Client: An arginine on a target loop meets both helices of my 71-residue minibinder. The target is a DUF3945 domain-containing protein from Bacteroidota.

Target: MKLKAIKFFSPEENVSKTKEAAKEAPLPTGYISNSGKLVFPATALRDLGIDPESTKFKIGTQEGKRKIKSVYLIPSTSSDQTFSFEKSGRGHVIPLAIILKKGNVNFESEKLIFKISTFDFDQTTKGFELAIEADAPKPEYTGKPRGRKPRQQAE

Starting binder: GEEEEEEEEAELREQLDDEVMREVHWELEAMQDRVAAQRGAGESDAAFKRRMDRAVDAFMDRKMREYLASQ

Consultant: That is Arg90. Every structure and binding outcome here is predicted from modeled complexes, not measured.

Client: Binder Asp18 touches target Pro41 and hydrogen-bonds to Thr43, binder Arg22 meets target Ile113 and Asp135, and binder Gln32 grazes the loop. Is Asp18→Phe, Arg22→Leu, Gln32→Arg worth synthesizing for tighter binding?

Consultant: No, predicted binding is far worse, with no reliable pose. Losing polar partnerships may be responsible.

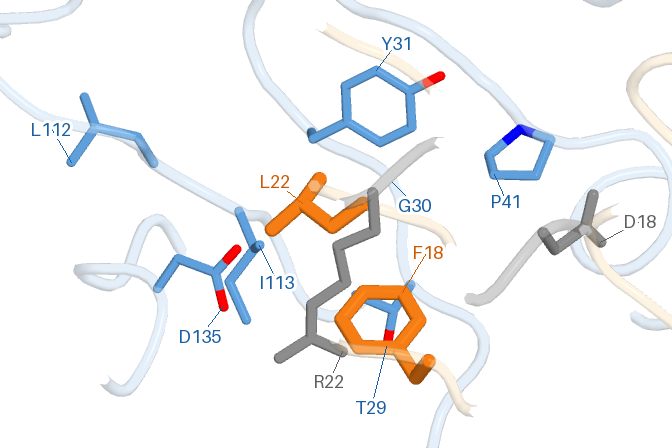
Asp18→Phe and Arg22→Leu overlaid near target Pro41 and Asp135, with old side chains gray, new ones orange and target residues blue. Dashes in these pictures mark polar contacts in a single prediction; the text counts only contacts that most of the models share.

Client: Binder Glu14 touches target Thr43 and pairs with Arg46; binder Gln15 skims Thr43. Do Glu14→Ala and Gln15→Arg tighten or loosen binding?

Consultant: They tighten it in the model, making this the running best. Arg15 rests on target Thr43 and pairs with Asp47, despite Arg46 nearby. Binder Glu11 takes over Arg46, so engaging both charges may explain the gain.

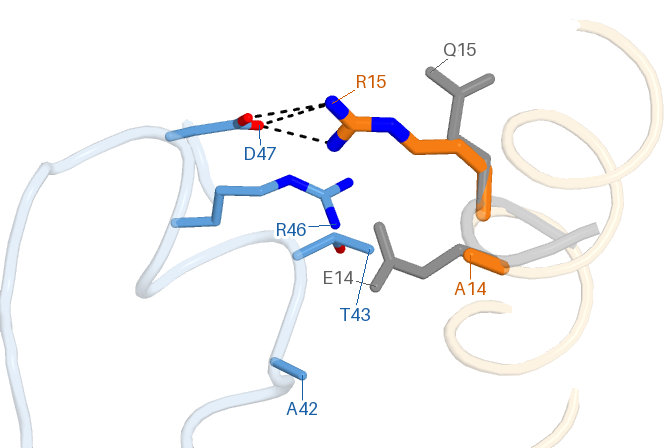
Glu14→Ala and Gln15→Arg beside target Thr43, Arg46 and Asp47.

Client: Binder Met21 grazes target Tyr31, binder His25 leans on it, and binder Gln32 has no steady partner. Does binding survive Met21→Gln, His25→Tyr and Gln32→Glu intact?

Consultant: Yes, predicted binding improves greatly, and all three carry forward. In a shifted pose, Gln21 hydrogen-bonds to the target backbone at Ser88 and Arg90. Tyr25 lies against target Tyr31, Ser33 and Val39 and bonds to Ser88, while Glu32 bonds to target Ser88 and the Gly89 backbone. Together they probably satisfy the loop's exposed polar groups.

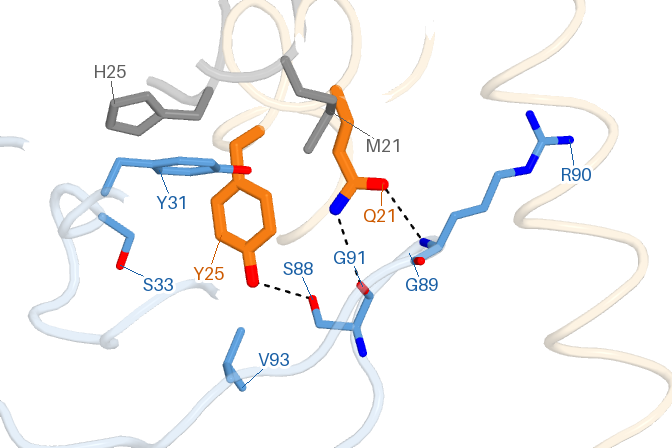
Met21→Gln and His25→Tyr near target Tyr31, Ser88 and Arg90.

Client: Binder Asp18 holds target Thr43, while binder Arg22 and Asp57 pair with target Asp135 and Arg90, respectively. Do Asp18→Asn, Arg22→Met and Asp57→Gly improve binding?

Consultant: No, it is predicted to fall sharply. The pose shifts, and Asn18 bonds to Thr43's side chain but not its backbone. Both salt bridges disappear, plausibly adding to the cost.

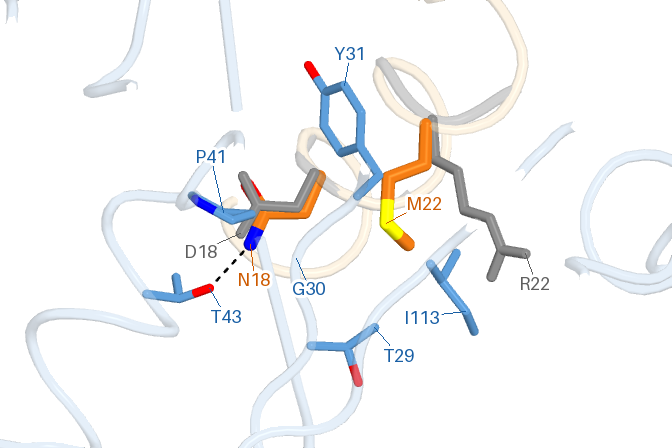
Asp18→Asn and Arg22→Met near target Tyr31, Pro41 and Thr43.

Client: Would Asp18→Leu with Arg22→Val, at those same Thr43 and Asp135 contacts, be worth making?

Consultant: No, expect much weaker binding. No dependable pose emerges, and neither hydrocarbon side chain could supply the original hydrogen bonds or charge.

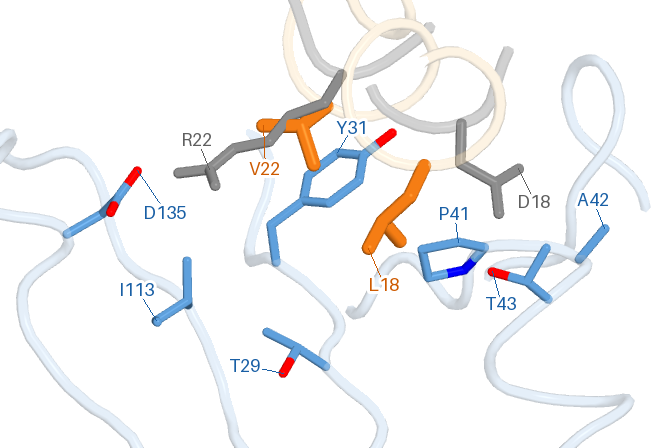
Asp18→Leu and Arg22→Val overlaid near target Thr43 and Asp135.

Client: Binder Glu29 bonds to target Ser35 and pairs with Lys37; binder Asp61 pairs with target Arg90. With Glu29→Asn and Asp61→Asn, is binding tightened or loosened?

Consultant: Greatly loosened, by the predictions, and the binder's placement is uncertain. Neutral amides may be poor substitutes for acids facing positive charges.

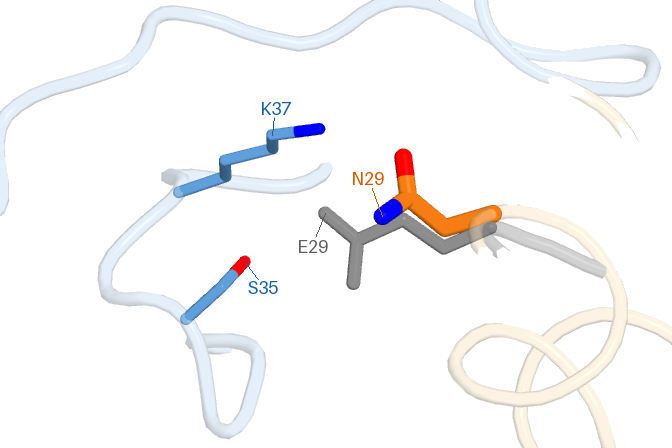
Glu29→Asn overlaid beside target Ser35 and Lys37.

Client: Binder Glu11 and Glu29 pair with target Arg46 and Lys37, respectively. Does binding survive Glu11→Leu and Glu29→Asp?

Consultant: No, modeled binding weakens severely. Asp29 keeps its partners and adds target Ser33, but Leu11 hardly reaches Arg46, and binder Arg15 loses target Asp47. Those broken salt bridges are the likelier cause.

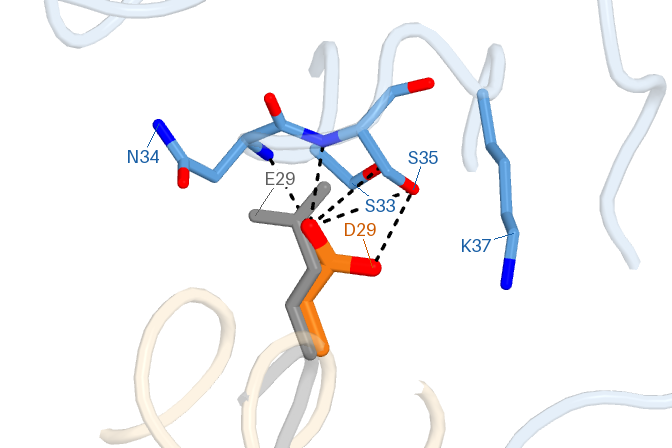
Glu29→Asp beside target Ser33, Ser35 and Lys37.

Client: Binder Trp26 rests on target Asn34, and binder Glu32 bonds to target Ser88 and Gly89. Do Trp26→Ser and Glu32→Lys make it bind better?

Consultant: No, computed binding is far worse. Ser26 only skims Asn34, and Lys32 grazes target Lys87 and Ser88. Lost aromatic packing and lost hydrogen bonds could both contribute.

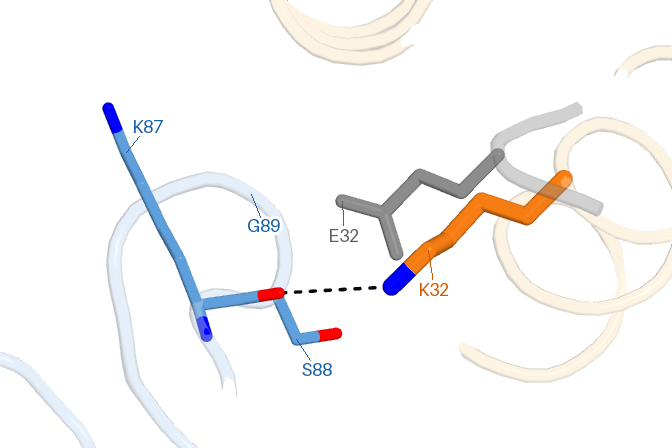
Glu32→Lys near target Lys87, Ser88 and Gly89.

Client: Binder Ala14 brushes target Thr43; binder Asp17 pairs with target Arg90, which binder Met60 lies against. Is Ala14→Ser, Asp17→Glu, Met60→Gln worth synthesizing?

Consultant: No, it is expected to bind far worse. Ser14 makes only glancing contacts, while Glu17 and Gln60 still engage Arg90, so local contacts explain little. Elsewhere, binder Glu32 loses target Ser88, which may matter.

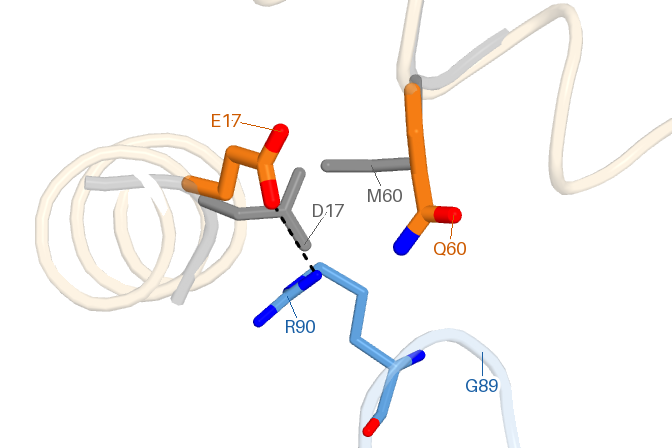
Asp17→Glu and Met60→Gln near target Gly89 and Arg90.

Client: Binder Asp18 and Arg22 hold target Thr43 and Asp135, and binder Asp53 grazes target Lys87. Do Asp18→Ser, Arg22→Asn and Asp53→Asn tighten or loosen things?

Consultant: Predicted binding loosens greatly, without a trustworthy pose. Polarity alone may not replace the original charge and reach.

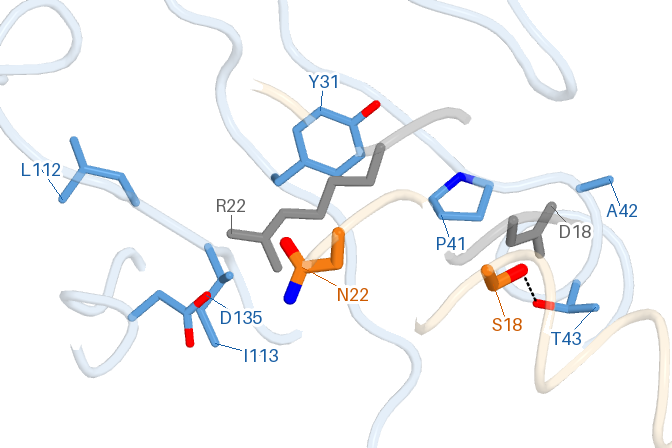
Asp18→Ser and Arg22→Asn near target Thr43 and Asp135.

Client: Binder Asp18 bonds to target Thr43, and binder Glu32 to target Ser88 and Gly89. Does binding stay intact with Asp18→Glu and Glu32→Met?

Consultant: No, it weakens substantially in the model. Glu18 keeps its contacts and adds a backbone bond to target Ala42, whereas Met32 merely rests against Gly89. Lost loop bonds look the likelier explanation, though neither replacement is isolated.

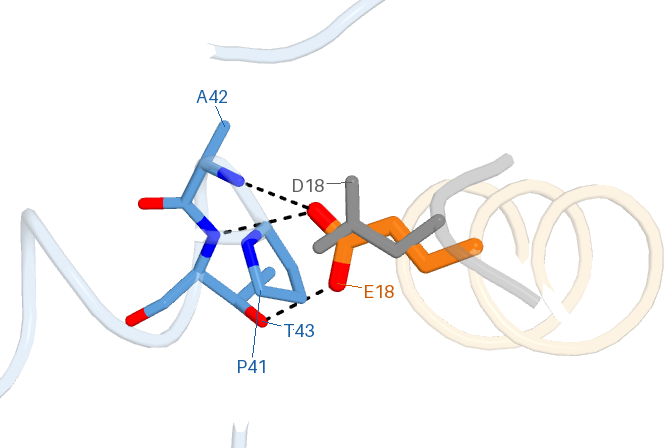
Asp18→Glu beside target Pro41, Ala42 and Thr43.

Client: Binder Asp17 pairs with target Arg90, binder Gln21 bonds to the loop backbone, and binder Tyr25 spans target Tyr31 and Ser88. Do Asp17→Asn, Gln21→Glu and Tyr25→Gly help?

Consultant: No, predicted affinity drops steeply. Asn17 only brushes Arg90, and the other two scarcely reach Tyr31. Removing the ring probably leaves a gap in the interface.

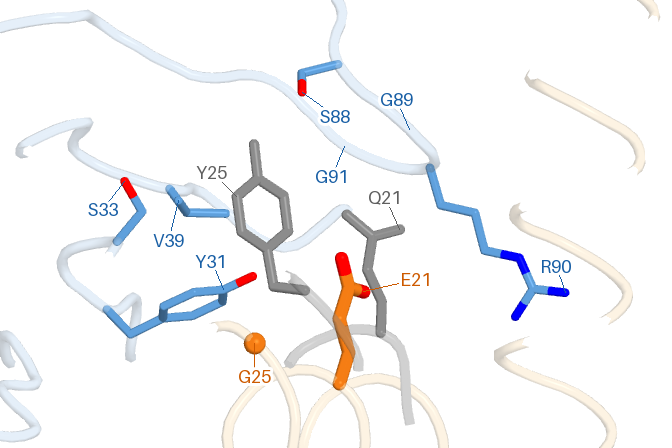
Gln21→Glu and Tyr25→Gly near target Tyr31, Val39 and Ser88.

Client: Are Gln21→Glu and Tyr25→Gly alone worth making, at those same loop and Tyr31 contacts?

Consultant: No, the prediction is again far worse, so this pair suffices for the loss. The pose shifts and both make only faint contact. Glycine offers no side chain, and glutamate cannot donate hydrogen bonds as glutamine does; either could matter.

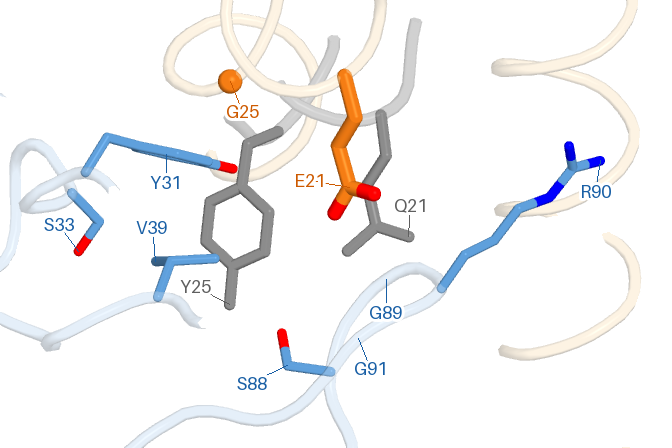
Gln21→Glu and Tyr25→Gly near target Tyr31, Ser88 and Arg90.

Client: Binder Glu29 engages target Ser35 and Lys37, and binder Val56 sits against target Gly89. Is binding tighter or looser with Glu29→Thr and Val56→His?

Consultant: Much looser, the model suggests, with no settled pose. Threonine lacks the charge to pair with Lys37, and histidine may crowd the loop.

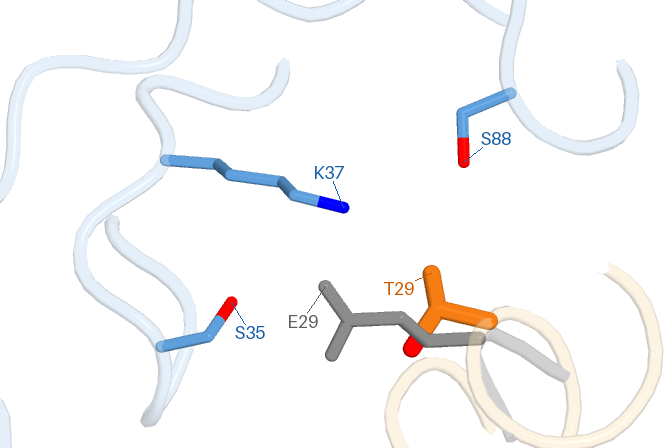
Glu29→Thr overlaid near target Ser35 and Lys37.

Client: Binder Asp17 pairs with target Arg90, while binder Lys49 has no lasting contact. Does binding survive Asp17→Ser and Lys49→Arg?

Consultant: Yes, and it is predicted to improve, giving a new running best. Ser17 hydrogen-bonds to Arg90, and Arg49 grazes target Lys87. With binder Asp57 and Asp61 already pairing with Arg90, another acid may be unnecessary, though either replacement could supply the gain.

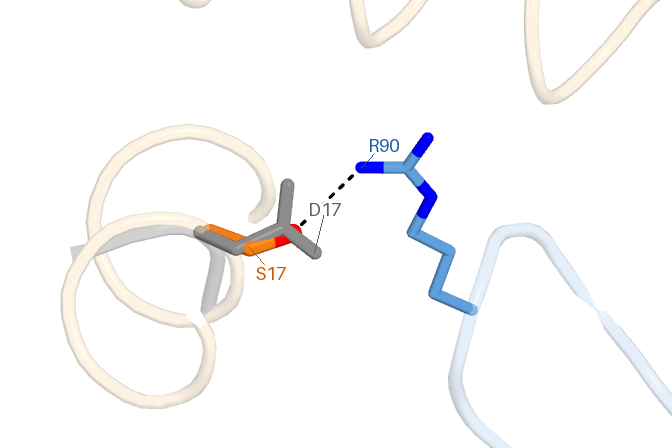
Asp17→Ser beside target Arg90.

Client: Binder Asp18 still holds target Thr43, and binder Arg49 skims target Lys87. Do Asp18→Lys and Arg49→Glu make binding better?

Consultant: No, computed binding is far worse, with no convincing pose. Thr43 lies near the start of a helix, where backbone amides probably suit an acid much better than lysine.

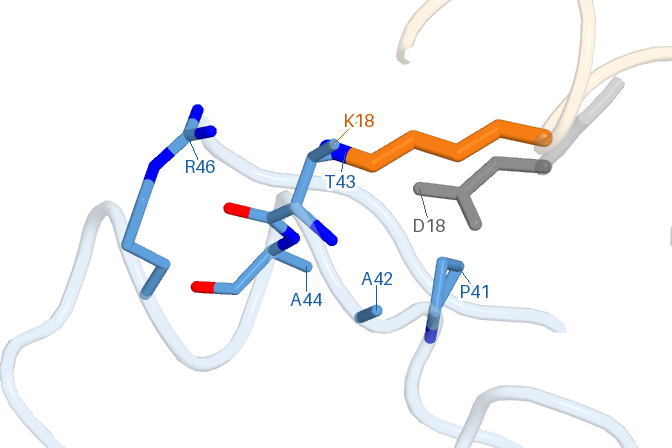
Asp18→Lys overlaid near target Pro41, Thr43 and Arg46.

Client: Which design comes out best overall?

Consultant: The one carrying Glu14→Ala, Gln15→Arg, Asp17→Ser, Met21→Gln, His25→Tyr, Gln32→Glu and Lys49→Arg. It is predicted to bind far better than the start, with a confidently modeled interface.

Final binder: GEEEEEEEEAELRARLSDEVQREVYWELEAMEDRVAAQRGAGESDAAFRRRMDRAVDAFMDRKMREYLASQ

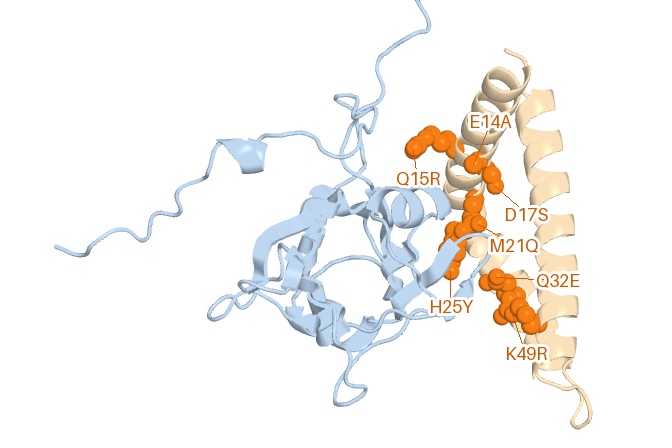
The final complex, with the target pale blue, the binder pale orange and side chains differing from the start as orange spheres.

Client: What does this target want from a binder?

Consultant: The predictions favor a largely polar first helix around an aromatic residue, binder Tyr25, lying against target Tyr31 and Val39. They favor an acid at binder position 18 for target Thr43, and hydrogen-bonding side chains at binder 17, 21 and 32 for the target's Ser88 to Arg90 stretch. Binder Glu11, Arg15, Arg22 and Glu29 complement target Arg46, Asp47, Asp135 and Lys37, respectively. On the binder's second helix, Val56 and Met60 cover the loop, while acids at 53, 57 and 61 meet its positive charges.

Because replacements come in groups, individual roles remain inferences. Still, the predictions argue against stripping the charges from binder 18 and 22, giving up the acids at 11, 29 or 32, or removing the ring at 25.